User: My target is a DUF3783 domain-containing protein from Oscillospiraceae, possibly just one domain of it. Where does my nanobody sit on it?

Target: MPNQESVLWYCPDPVLFSAARKAFAIQGVRVRPVSPEQMGETVGHLFGLKGFAAREESEAVPAAPAEPALVLSGFSRQRLDALLSAMKRAGVPFIAHKAMLTPTNVSWTFAQLCEELSREHQAVTGGGAAHSGQ

Starting nanobody: QVQLVESGGGLVQAGGSLRLSCAASGFTVSDYPMGWYRQAPGKQRELVAAILIDGRTAYADFVKGRFTISRGNAKNTVYLQMNSLSVEDTAVYYCATEKDPSKASFADFYWGQGTQVTVSS

Backbone model:
Amino acid sequence: MPNQESVLWYCPDPVLFSAARKAFAIQGVRVRPVSPEQMGETVGHLFGLKGFAAREESEAVPAAPAEPALVLSGFSRQRLDALLSAMKRAGVPFIAHKAMLTPTNVSWTFAQLCEELSREHQAVTGGGAAHSGQ
Amino acid sequence: QVQLVESGGGLVQAGGSLRLSCAASGFTVSDYPMGWYRQAPGKQRELVAAILIDGRTAYADFVKGRFTISRGNAKNTVYLQMNSLSVEDTAVYYCATEKDPSKASFADFYWGQGTQVTVSS
């Protein structure tokens, strides 16, 4: 009953990785850590959904991104805000790459999701920065 | 305009079955991923099942093989067959699709009004 809220948490900085886990524990959120070796796994597989097999070991593992990523399942807007506030209090900086689990992204690999989040964030922040097109 | 209308809910005894329907208008259900969600009293809305454009299906762990999502493309309808129901399945069930599937971050959804499922002992 309690742990319907869960997150996929990827963070290459071990200090920040551990700090966020304190926030997840305080908020009662189940944490599913994602390692760099799991970048080829689907979001659905990483959440433990039926219908998504583990990747084939022979497949190349996509490069892991430098930025952390947080994927959420079972959250209301209010509960998301509470978690993000708890993460901030634990010393975790703003996480630009955040998503909810959806019927669309469930089939994406974690790497694909991170790429899309990066592209989306760059578009919002003027990610083509020097605006090569002027 | 996109509309989703759920039906088929009701009162059922534990161990029983229900078939939920989600009639869609304003888009073709086979062109988009579709999901069933539920919200029990005092809990957050949670994914129950999804059906992808290519027909693959996904189920939350608590489903444990009891539910089947499908679609009837001729009727532009998504179904949730629910078997072996227990009290823990009591919730309002919602059909959903994303407003913009290309958006990777916090997606917004079209939701139906929901259909109540009540499982009694």

Model: The site includes the target's loops at G48 to F52 and L101 to W108, a strand carrying K98, and helical residues such as L80, E116, L117 and E120. All structures and binding changes here are computed from modelled interfaces, not measured. Numbering runs sequentially along each chain, without an antibody scheme.

User: What does P33->L + E98->Y do?

Model: It is predicted to be severely damaging. In the parent sequence, P33 in CDR1 rests against target P103 and T104, while E98 in CDR3 hydrogen-bonds to target T102 and T104. The new design cannot be placed reliably. Larger side chains may crowd this loop and disrupt those bonds, but either swap could be responsible.

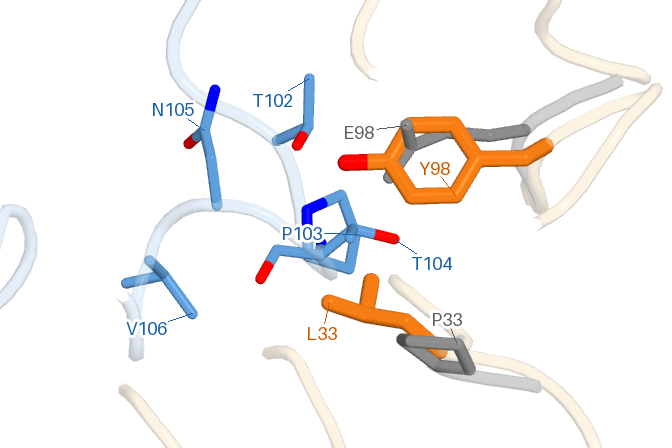
P33->L + E98->Y is overlaid on the earlier pose, with old side chains gray, new ones orange and target T102 to V106 blue. In every panel, a dashed line is a polar contact in that particular model; some don't hold up in repeat predictions, and the text doesn't count them.

User: And P33->A alone?

Model: Predicted binding is improved, so P33->A joins the parent sequence. Alanine still packs against target P103, though here it lacks proline's contact with target T104. A smaller, less constrained residue may settle more easily beside this loop, but no added contact explains the gain.

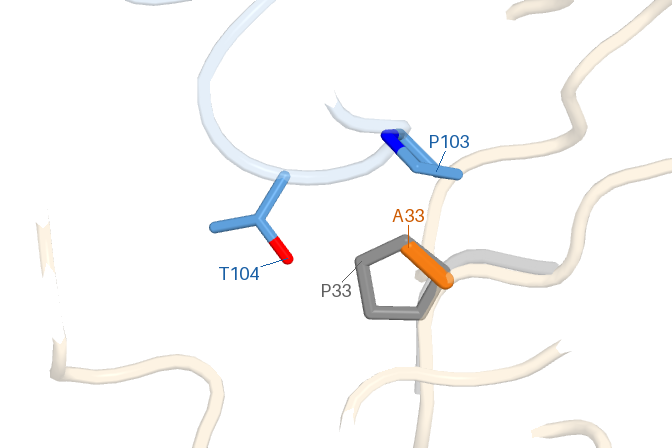
P33->A is shown beside target P103 and T104.

User: How does R56->K + P101->V fare?

Model: It underperforms badly in silico. Binder R56 in CDR2 only grazes target F52 and S107, and binder P101 in CDR3 brushes target T104 and W108. After the swaps, no dependable binding arrangement emerges. Such light contacts do not explain the loss, although removing proline might loosen CDR3.

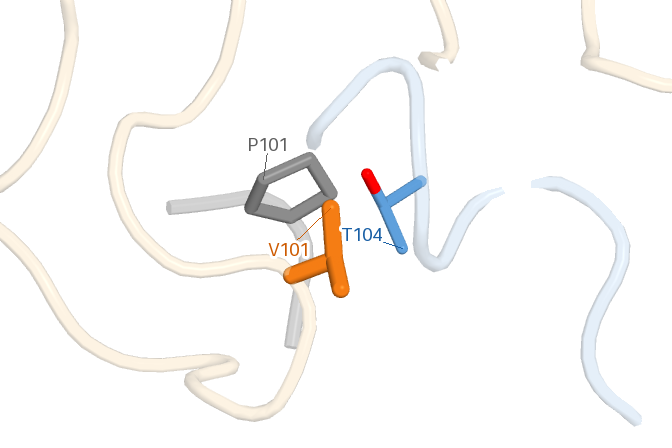
P101->V is shown next to target T104.

User: What about D108->E?

Model: Predicted binding is reduced. Neither aspartate nor the longer glutamate makes a lasting target contact from this CDR3 position. Binder Y37 even gains packing against target P103, so the contacts leave the decline unexplained.

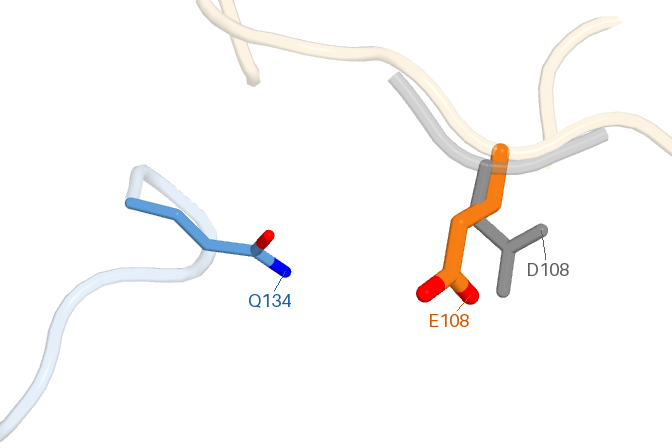
D108->E appears with target Q134.

User: What happens with S102->T + K103->R?

Model: This design is predicted to bind more weakly. Both CDR3 positions only skim target E120, before and after. Elsewhere, framework Q44 of the binder loses its packing on target G74, so these conservative but bulkier swaps may act indirectly.

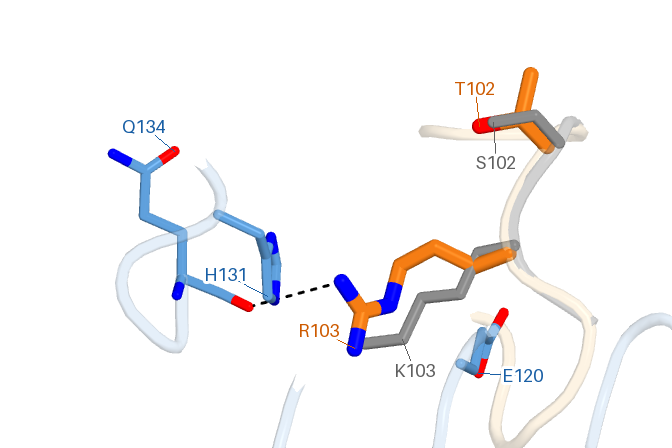
S102->T + K103->R is drawn with target E120, H131 and Q134.

User: And L52->T + A104->V?

Model: It outperforms the parent sequence in silico, and both swaps are carried forward alongside A33. In CDR3, valine keeps alanine's packing against target W108, E116 and L117 and its backbone hydrogen bond to target E120. Its extra carbons may fill this partly hydrophobic patch better.

In CDR2, threonine retains leucine's faint contacts with target P103, V106 and S107 but no longer reaches target F52. Meanwhile, binder R56 gains packing on target F52, and binder A58 on target L49. The smaller residue may let CDR2 sit closer, though neither swap can be credited alone.

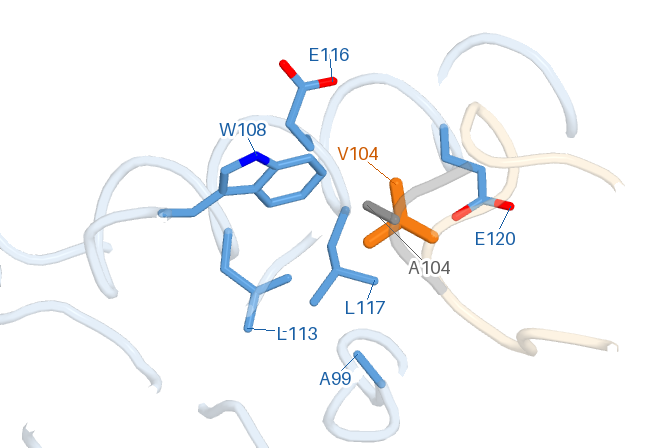
A104->V is shown among target W108, L113, E116, L117 and E120.

User: What does S105->K do?

Model: The swap is predicted to be damaging. Binder S105 in CDR3 hydrogen-bonds to target E120 through both backbone and side chain. Lysine keeps only the backbone bond and lies against target K98, bringing positive charges together. Repulsion and the missing hydroxyl are plausible causes. Binder L47 also loses its packing on target L101.

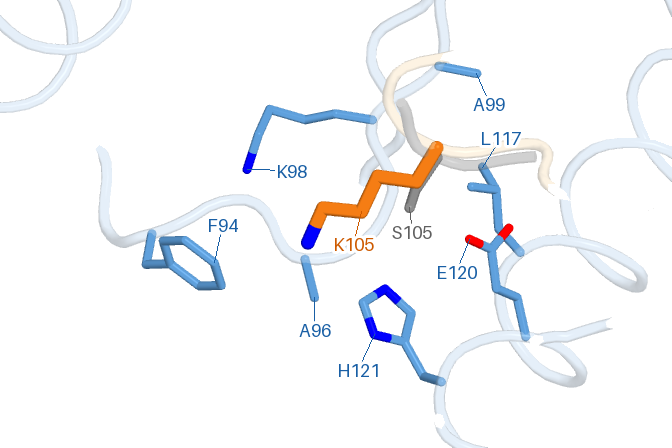
S105->K appears with target K98, L117, E120 and H121.

User: How about M34->V + G35->W?

Model: Predicted binding is sharply reduced. Both original CDR1 residues lightly touch target P103, and the new design has no trustworthy placement. There may be no room for tryptophan where glycine sits, although replacing methionine could also disturb the nanobody's core.

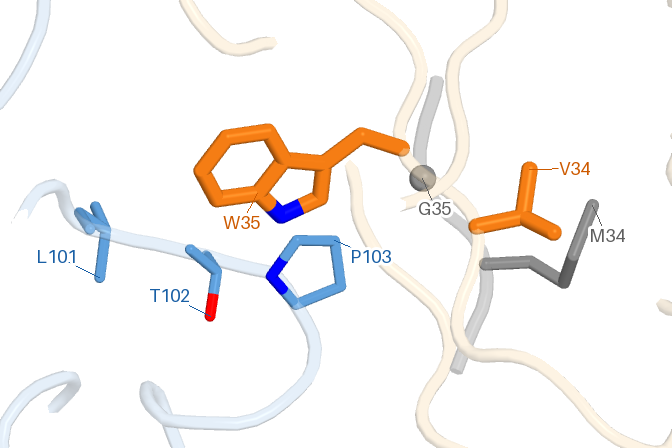
M34->V + G35->W is shown by target L101, T102 and P103.

User: What comes of Y59->E + V104->Y?

Model: The design is predicted to bind far more weakly. Binder position 59 in CDR2 keeps its backbone-to-backbone hydrogen bond with target K50. Binder Y104 retains valine's contacts with target W108, E116 and E120 but loses target L117. The ring may fit this patch poorly, though the new charge at position 59 could also contribute.

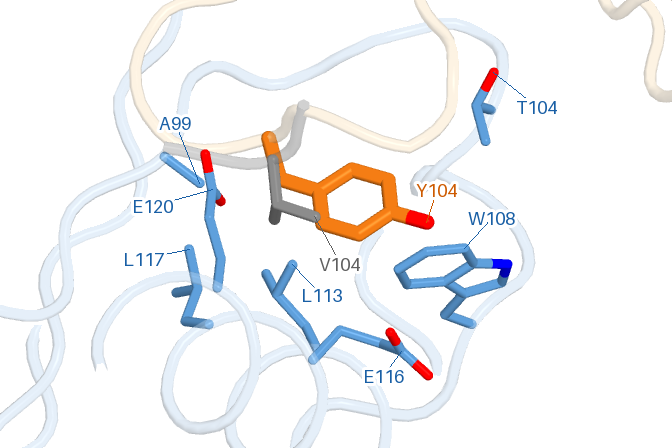
V104->Y is drawn among target W108, E116, L117 and E120.

User: And T57->Y?

Model: It underperforms in silico. Either side chain leaves this CDR2 residue at the fringe of target K50, G51 and F52. However, packing is lost between binder L47 and target L101, and between binder A58 and target L49, suggesting that the larger residue shifts the neighbouring interface.

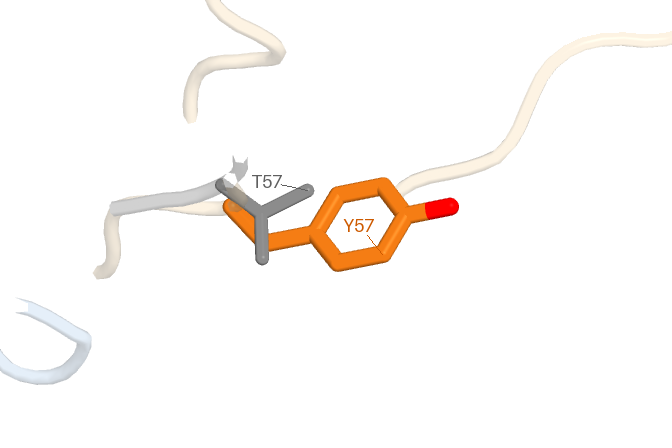
T57->Y is shown with no target residue near enough to draw.

User: What does Y59->A + E98->R give?

Model: This pair is predicted to be highly damaging. In the parent sequence, Y59 bonds to the backbone of target K50, and E98 to target T102 and T104. The new contacts are too uncertain to describe. Arginine's side chain cannot accept hydrogen bonds as glutamate's does, which may matter, but losing the tyrosine ring is another possible cause.

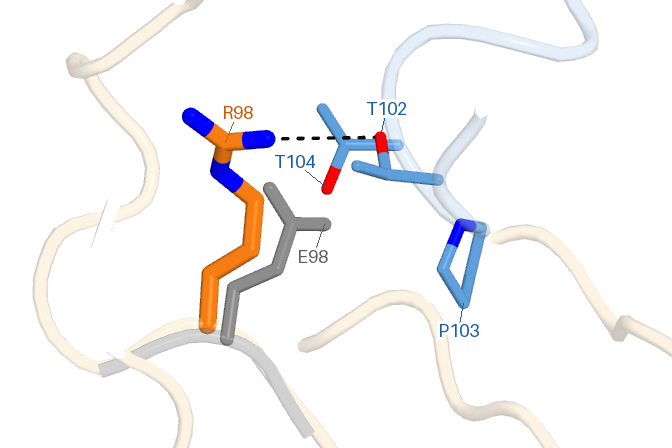
E98->R appears beside target T102, P103 and T104.

User: How does A58->V + E98->L compare?

Model: Predicted binding is greatly reduced. Binder A58 in CDR2 nestles against target L49 and F52, where valine might be too large. Leucine, being nonpolar, cannot reproduce the bonds from binder E98 to the target threonines. With no reliable complex for this design, both explanations remain inferences.

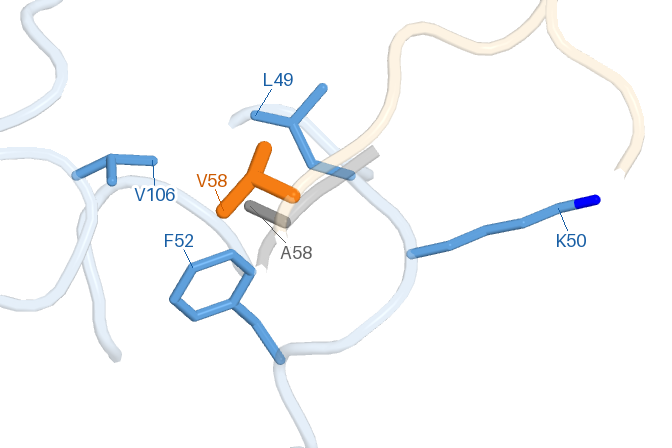
A58->V is shown with target L49, K50, F52 and V106.

User: What about S105->R + F106->W?

Model: It is predicted to bind more weakly. Binder R105 keeps the backbone bond to target E120, packs on target L117 and E120, and hydrogen-bonds to target H121. Yet it gives up serine's side-chain bond and, like lysine, puts positive charge near target K98. Next along CDR3, F106 packs on target L80 and K98, whereas tryptophan retains only L80. The added contacts apparently do not offset these costs.

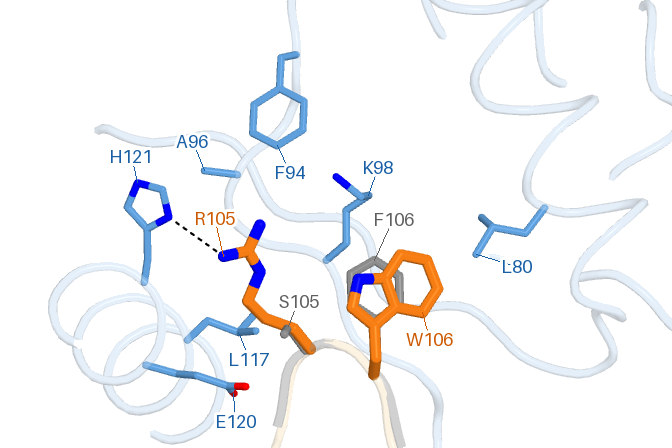
S105->R + F106->W is drawn with target L80, K98, L117, E120 and H121.

User: And A33->P + P101->K?

Model: That design underperforms in silico. In the current parent sequence, A33 packs on both target P103 and T104, as does the proline replacing it. Binder position 101 just brushes target T104 either way. The contacts offer no explanation, but the result agrees with alanine's earlier advantage, and lysine may add its own cost.

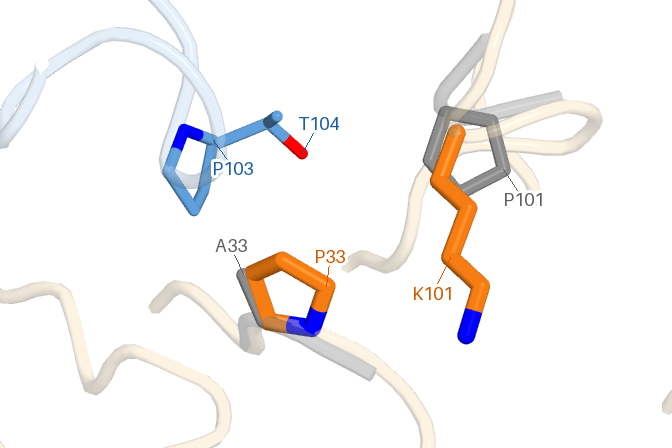
A33->P + P101->K appears near target P103 and T104.

User: What happens with R56->Q + V104->R?

Model: Predicted binding is reduced. Binder Q56 still packs on target F52, and binder R104 keeps valine's contacts with target W108, E116, L117 and E120. The losses lie elsewhere, between binder L47 and target L101 and between binder A58 and target L49. Either swap might alter how the nanobody sits.

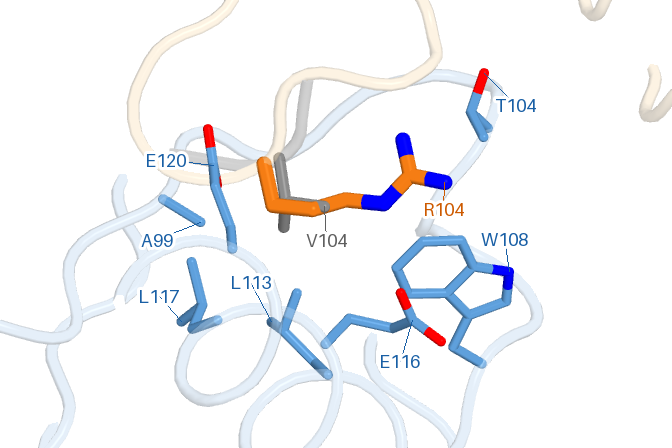
V104->R is shown among target W108, E116, L117 and E120.

User: Which design ranks highest, and what does this target want from a binder?

Model: The best carries P33->A + L52->T + A104->V and is predicted to bind much more tightly than the start, with a confidently modelled interface.

Its sequence: QVQLVESGGGLVQAGGSLRLSCAASGFTVSDYAMGWYRQAPGKQRELVAAITIDGRTAYADFVKGRFTISRGNAKNTVYLQMNSLSVEDTAVYYCATEKDPSKVSFADFYWGQGTQVTVSS

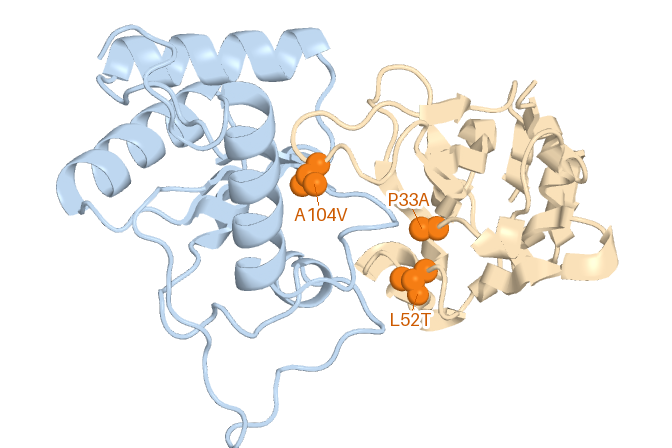
The whole complex shows the target in pale blue and the binder in pale orange, with P33->A + L52->T + A104->V as orange spheres.

The predictions favor a close fit around target T102 to T104, with alanine at binder position 33, packing from binder A50 and F109, and hydrogen bonds from binder E98. Every design replacing that glutamate fares far worse, though each includes another swap.

Toward the target's helices, they favor a compact hydrophobic residue at binder position 104, supported here as valine paired with T52. Binder S105 supplies a small hydroxyl for target E120, and binder F106 an aromatic ring for target L80 and K98.

At the target's L49 to F52 loop, binder R56 and A58 provide packing, Y59 a backbone bond, and D61 a salt bridge to target K50. The binder's framework also contributes K43 and Q44 against target Q4, and L47 against target L101.

The predictions argue against positive charge at binder position 105, tyrosine at 57 and, less certainly because the swaps are paired, bulky residues at 33, 35 and 104 or loss of P101. Even conservative CDR3 swaps with little target contact can lower predicted binding.